# Designing a minibinder against septicolysin

Septicolysin, a bacterial protein, poses a problem of mixed chemistry. The site considered here is almost entirely helical, and its nonpolar patches, including a tryptophan, lie among acidic and basic side chains. A binder has to cover the greasy surface while accommodating the charges around it.

Every structure and every effect on binding described here is inferred by computation, and none has been observed.

Target sequence: MKLAEALVQRKAVKEKLERLKQRLCDNAKVQEGDRPNEDPTVLLREVDSTLTELETLTVRINRTNIATAMPDGSGTLMEAIARRDMLNLKRAILESVIDGAGPPRERWVMTRSEIKWRPTVDVAQVQKEIDALAKAYRELDTQIQAVNWTAELAE

Starting binder sequence: FRELLRRYSGDPARFFEVFRREFRRQGERLREAIARGDEEGIREPLAIQKEMVESILALMRRAARRPDGEEFAEEARRGLSEAMREVLGDNQ

Modelled complex:
């Protein structure tokens, strides 16, 4: 089985668990004299079975991420995923910095006449860095996705 | 899907809109098959998604060789990333 096939199945199994949770919540109590529409004991067994499936997929995916080398020799798939996620986190941080460096968002009136604000960072340079981070994220994500669809799922 | 590549190659944004929509549709078929325990029903949508990804990656490699190919490659990277997040989730 390919790694990407396991990733799709893991997401679908998580969605199945969410539906089972909702069915359990819907059947956790009834009006006196009624019976639940579905037997909660049966639903709980299905939850346990589904959790075992999810655990197996999660362990195998994590083992595959550690064991798989990136084709460019930069390291493991796990390390590439972490680096991609940090590129996006840095981009998000810098976008927040630009929002904070702009003119104050007027709440009303009291600050307009006597307080002046100026940025303490080069906004144009930070925006250029944001654009570079977004591009680097997409380039690395494409490499990760190529590996996801070609790597074999480990035991 | 190859016919869609040919038809929309001059309009990258529309092509990748169609790609994302079709990829999502196959993802929905796959989720339904898993939910009902239909192992046979998993095979076709997964094979289609795999072919779609392989085709996009090949097209991006061809585009990277052209002087004017970077705009297409960037649009393809964006489209692929969005499609994968939607189907695989955010953590892979």
């Amino acid at each position: 089985m390919k790694l990407a096939e396991a990733l799709v199945q893991r997401k679908a199994v998580k969605e199945k668990l969410e539906r089972l949770k909702q069915r359990l919540c819907d059947n956790a109590k009834v009006q006196e004299g009624d019976r639940p529409n579905e037997d909660p004991t049966v639903l709980l067994r299905e939850v346990d079975s589904t959790l075992t499936e999810l655990e197996t997929l999660t362990v195998r995916i994590n083992r595959t991420n550690i064991a798989t080398a990136m084709p460019d020799g930069s390291g493991t798939l796990m390390e590439a995923i972490a680096r991609r996620d940090m590129l996006n986190l840095k981009r998000a941080i810098l976008e927040s910095v630009i929002d904070g460096a702009g003119p104050p968002r007027e709440r009303w009136v009291m600050t307009r006449s006597e307080i002046k604000w100026r940025p303490t960072v080069d906004v144009a340079q930070v925006q250029k860095e944001i654009d570079a981070l977004a591009k680097a994220y997409r380039e690395l994500d494409t490499q990760i996705q190529a590996v996801n669809w070609t790597a074999e799922l480990a035991e | 899907f190859r016919e869609l590549l040919r038809r929309y190659s001059g309009d990258p944004a529309r092509f990748f809109e169609v790609f994302r929509r079709e990829f999502r549709r196959q993802g929905e078929r796959l989720r339904e098959a898993i939910a009902r325990g239909d192992e046979e029903g998993i095979r076709e949508p997964l094979a289609i998604q795999k072919e779609m990804v392989e085709s996009i990656l090949a097209l991006m490699r061809r585009a990277a060789r052209r002087p004017d190919g970077e705009e297409f490659a960037e649009e393809a990277r964006r489209g692929l990333s969005e499609a994968m997040r939607e189907v695989l989730g955010d953590n892979q």

The 92-residue binder meets the target through its second, third and fourth helices and its C-terminal tail. Each step modifies the best design so far, and substitutions always refer to the binder.

## Step 1: L46->D

Binder L46, in helix 3, rests against target E5 and W149. Replacing it with aspartate is predicted to be very harmful, and the starting design stays. No reliable bound structure emerges. A likely reason is that aspartate removes nonpolar surface and puts a negative charge beside a glutamate.

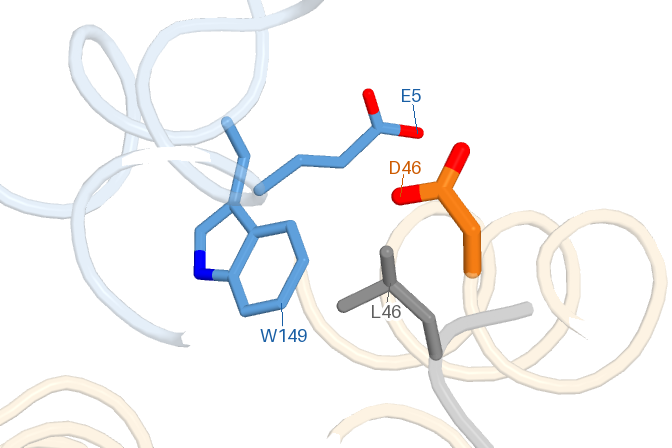
L46->D near target E5 and W149, with the old side chain gray, the new one orange and target residues blue. Dashes in these pictures mark polar contacts in a single prediction; the text counts only contacts that most of the models share.

## Step 2: E70->L and Q92->R

Binder E70, in helix 4, forms a salt bridge with target K135, though it also lies near acidic E139. The terminal Q92 touches target L7 and hydrogen-bonds to N65 and N148, with backbone hydrogen bonds involving R84 and Q145.

Predicted affinity is lower, so both substitutions are dropped. L70 finds no steady partner. R92 pairs with target D85 and makes a backbone hydrogen bond with R10, but sits near positive R84. Either the lost salt bridge or the rearranged tail could be responsible.

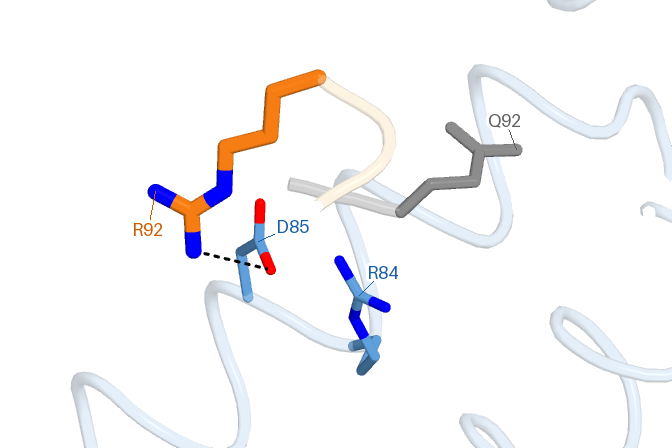
Q92->R with target R84 and D85, the old binder laid onto the new pose.

## Step 3: I34->M, E74->Y and Q92->E

Binder I34, in helix 2, contacts target Q9 and A12, while E74, in helix 4, pairs with target R138. Q92 holds the tail's hydrogen bonds.

The modelled interaction gets much weaker, and the variant is discarded. With three regions altered and no trustworthy pose, the cost cannot be assigned to any one substitution.

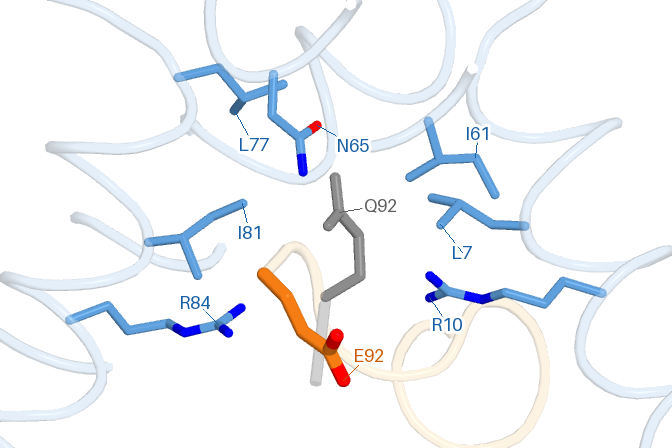
Q92->E laid onto the earlier design's pose, among target L7, R10, I61, N65, L77, I81 and R84.

## Step 4: R77->T

Binder R77, in helix 4, lies across target R138, E139 and T142, close to the like charge of K135. Threonine here is predicted to diminish binding, so arginine stays. T77 reaches only R138, suggesting that the lost coverage outweighs any relief from repulsion.

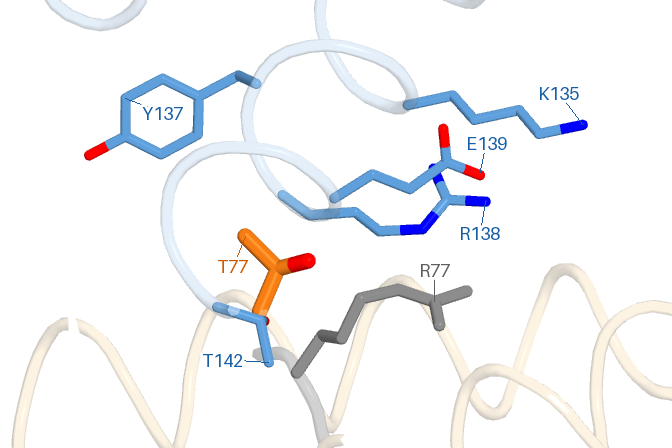
R77->T beside target K135, Y137, R138, E139 and T142.

## Step 5: R77->T and L88->V

The same threonine is now combined with a shorter side chain at the end of helix 4, where binder L88 touches target L7 and V8.

This variant is predicted to bind more weakly than the starting design and is set aside. Its placement is uncertain, and since R77->T is already unfavorable alone, the result says little about valine.

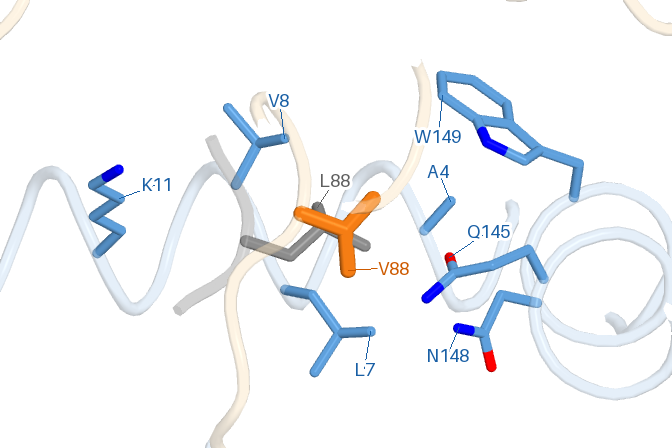
L88->V amid target A4, L7, V8, K11, Q145, N148 and W149.

## Step 6: F23->M

Binder F23, in helix 2, sits against target W149. Methionine is predicted to boost binding, making this the best design so far. M23 has no steady target contact, although binder L46 now touches target V8. The contacts do not clearly explain the gain.

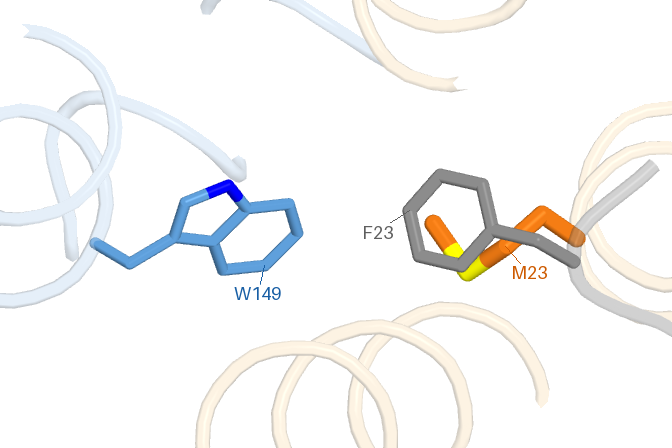
F23->M next to target W149.

## Step 7: R77->Y and G89->E

Binder R77 still spans target R138, E139 and T142, and G89, at the start of the tail, only grazes target K11.

Together the substitutions are predicted to be harmful, and neither is kept. Y77 lies on target T142 and A146, while E89 has no lasting partner. The binder shifts, and helix 2 loses contacts with target V8, Q9 and E15, which may account for the decline.

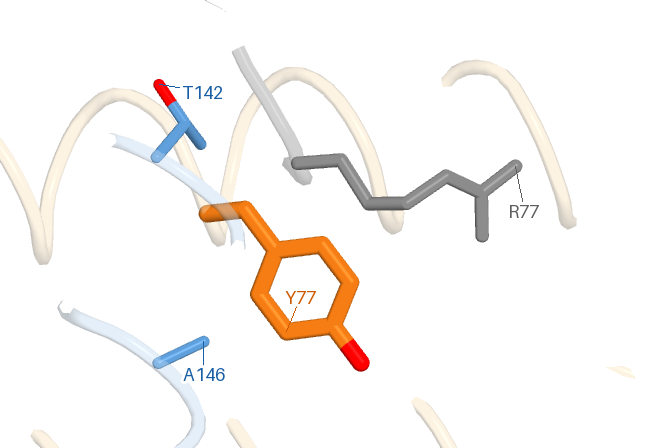
R77->Y with target T142 and A146, the old binder laid onto the new pose.

## Step 8: I34->S and Q92->F

Binder I34 covers target Q9 and A12, and Q92 hydrogen-bonds to target N65 and N148.

The modelled interaction weakens, so the step 6 design stays. S34 just brushes target A12, and F92 makes only a backbone hydrogen bond with target R10. Serine offers little nonpolar surface and phenylalanine lacks glutamine's amide, so either could contribute.

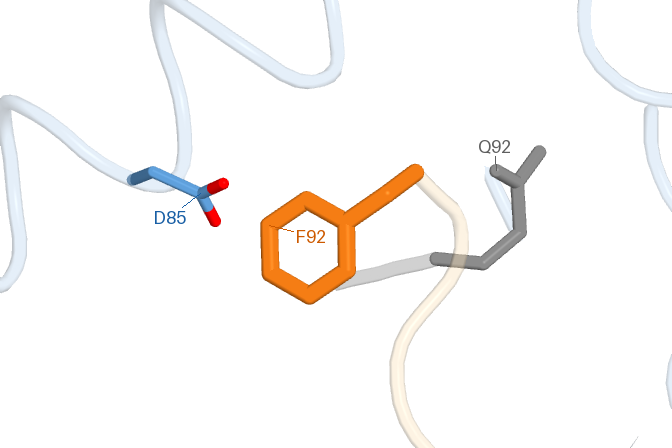
Q92->F with target D85, the old binder laid onto the new pose.

## Step 9: M23->F, L57->Q and L88->V

Binder M23, which has no steady target contact, reverts to phenylalanine. L57, in helix 3, touches target A146, and L88 touches target L7.

Predicted affinity is higher, and all three substitutions carry forward. F23 regains target W149, Q57 hardly reaches A146, and V88 nestles among A4, L7 and W149. Binder I34 also picks up target E5 and V8. Better packing around the tryptophan is a plausible cause, but no single substitution can take the credit.

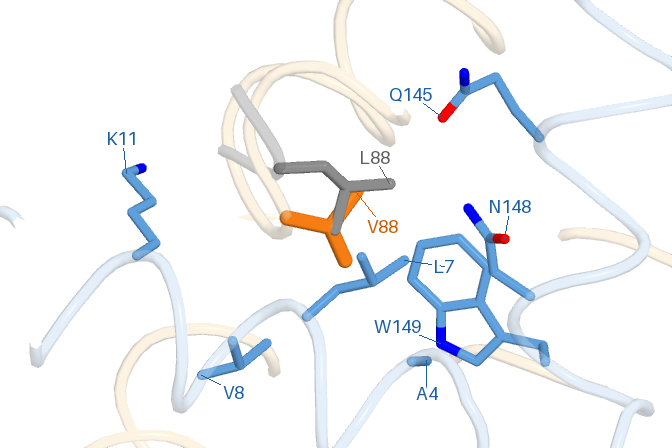
L88->V surrounded by target A4, L7, V8, K11, Q145, N148 and W149.

## Step 10: L46->K and E86->L

Binder L46 now leans on target K2, and E86, in helix 4, makes a backbone hydrogen bond with target K11.

The pair is predicted to diminish binding sharply and is rejected. No dependable pose is found. Together with step 1, this suggests that position 46 tolerates neither charge, although E86->L may share the blame here.

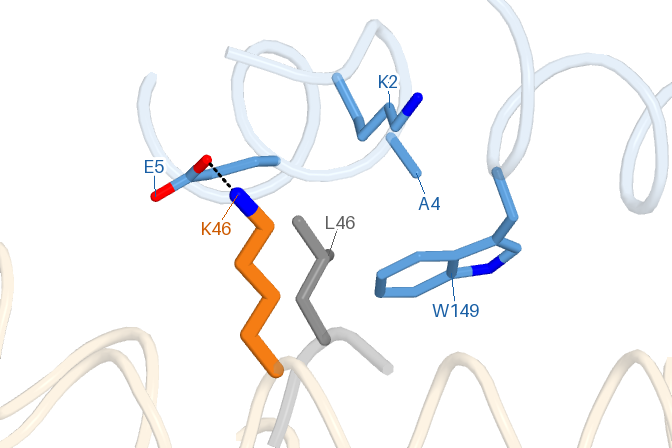
L46->K near target K2, A4, E5 and W149.

## Step 11: I34->Y

Binder I34 fits against target E5, V8 and Q9. With tyrosine, the design is predicted to bind far more weakly, so isoleucine stays. Y34 instead touches target A12 and hydrogen-bonds to target E53. The ring probably cannot occupy isoleucine's place, and the new bond does not appear to compensate.

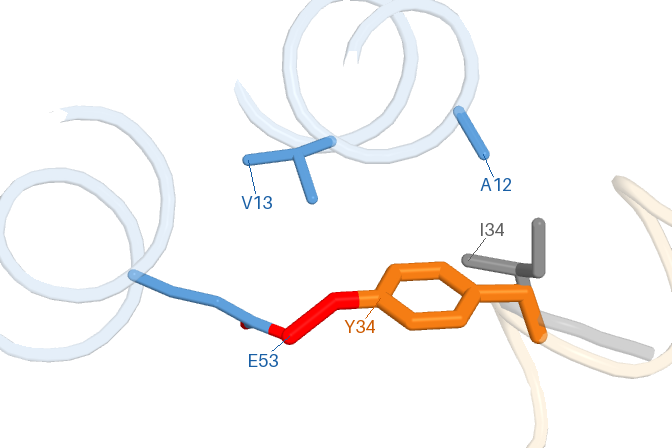
I34->Y with target A12, V13 and E53, the old binder laid onto the new pose.

## Step 12: R85->N

Binder R85, in helix 4, forms a salt bridge with target D141 while lying near target R84. Asparagine lowers predicted affinity and is not retained. N85 makes only a backbone hydrogen bond with target Q145. The salt bridge seems to be worth more than the nearby repulsion costs.

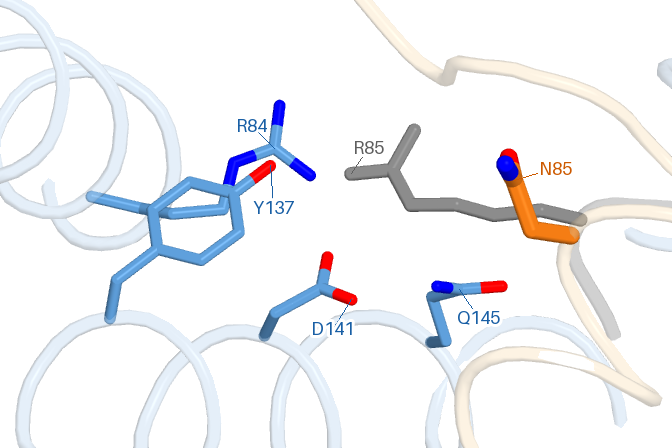
R85->N beside target R84, Y137, D141 and Q145.

## Step 13: V53->I and R77->H

Binder V53, in helix 3, touches target A146. R77 now pairs with target E139 and lies near K135.

The modelled interaction gets stronger, and this becomes the best design so far. I53 spreads over target Q145, A146 and W149. H77 lies against target Y137, R138 and D141, hydrogen-bonding to the aspartate. Isoleucine adds nonpolar surface, and histidine offers polar contacts without arginine's persistent charge, so either or both may help.

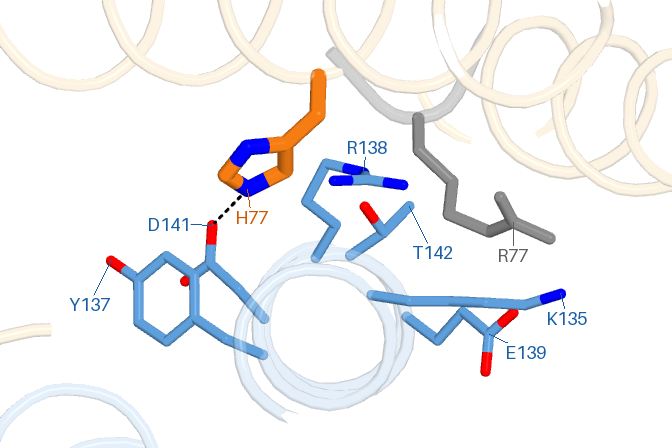
R77->H among target K135, Y137, R138, E139, D141 and T142.

## Step 14: F15->L and P45->S

Neither binder F15, in helix 2, nor P45, in helix 3, touches the target consistently.

The pair is predicted to be helpful and is carried forward. The new residues also lack steady target contacts, but binder H77 now hydrogen-bonds to target T142. Any benefit is presumably indirect, perhaps through the binder's own packing or the removal of a helix-straining proline.

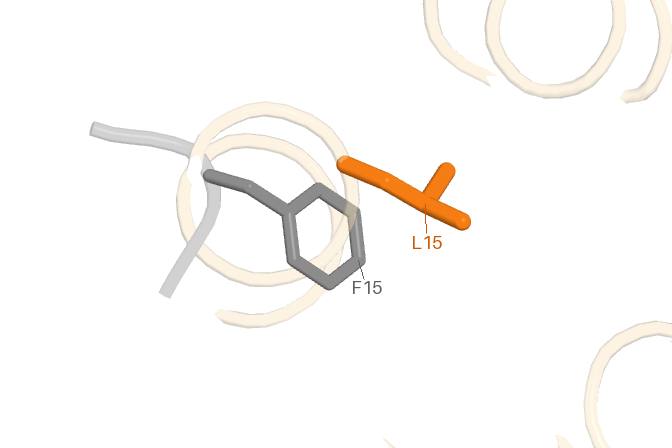
F15->L, with no target residue close enough to be drawn.

## Step 15: L4->R, Q57->L and V88->T

Binder L4, in helix 1, has no steady target contact, Q57 skims target A146, and V88 sits among target A4, L7 and W149.

Predicted affinity is essentially unchanged, so the step 14 design stays. R4 finds no partner, L57 only brushes target T142, and T88 keeps valine's neighbors. Little changes at these positions, which fits the flat result.

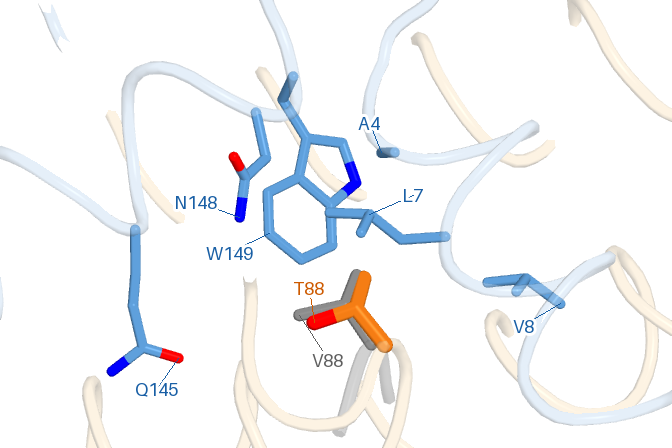
V88->T amid target A4, L7, V8, Q145, N148 and W149.

## Step 16: V88->T

Here threonine alone replaces binder V88 against target A4, L7 and W149. The substitution is predicted to be harmless but brings no clear gain, so valine stays. T88 touches the same residues, suggesting that the small branched shape they share matters more than strict hydrophobicity.

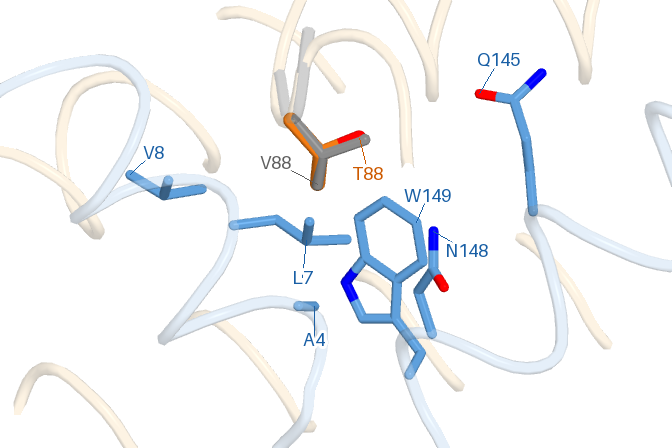
The single substitution V88->T with target A4, L7, V8, Q145, N148 and W149.

## What this target wants from a binder

The best design overall comes from step 14 and carries F15->L, P45->S, V53->I, L57->Q, R77->H and L88->V. It is predicted to bind much more tightly than the starting design, with a confidently modelled interface.

Final binder sequence: FRELLRRYSGDPARLFEVFRREFRRQGERLREAIARGDEEGIRESLAIQKEMIESIQALMRRAARRPDGEEFAEEAHRGLSEAMREVVGDNQ

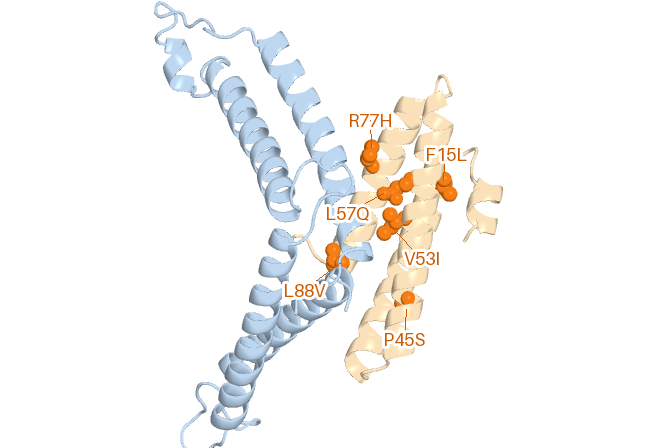
The final complex, with the target pale blue, the binder pale orange and side chains that differ from the start as orange spheres.

The predictions favor a largely nonpolar cluster around target W149, supplied by binder F23, I53, M84, V87 and V88 and edged by a hydrogen bond from Q49. Position 88 accepts valine or threonine, and phenylalanine at 23 is not clearly essential. Against the target's first helix, they favor aliphatic side chains such as binder I34 and L46.

Around this cluster, the favored design pairs binder R85 with target D141, E70 with K135, and R31 with E15. Binder H77 hydrogen-bonds to target T142, and the tail's Q92 to target N65 and N148. Of these, R85 has the most direct support, while H77, E70 and Q92 are only introduced or replaced alongside other substitutions, and R31 is untested.

The predictions argue against aspartate at binder position 46, tyrosine at 34, threonine at 77 and asparagine at 85. More tentatively, they also discourage lysine at 46 and replacing the terminal glutamine.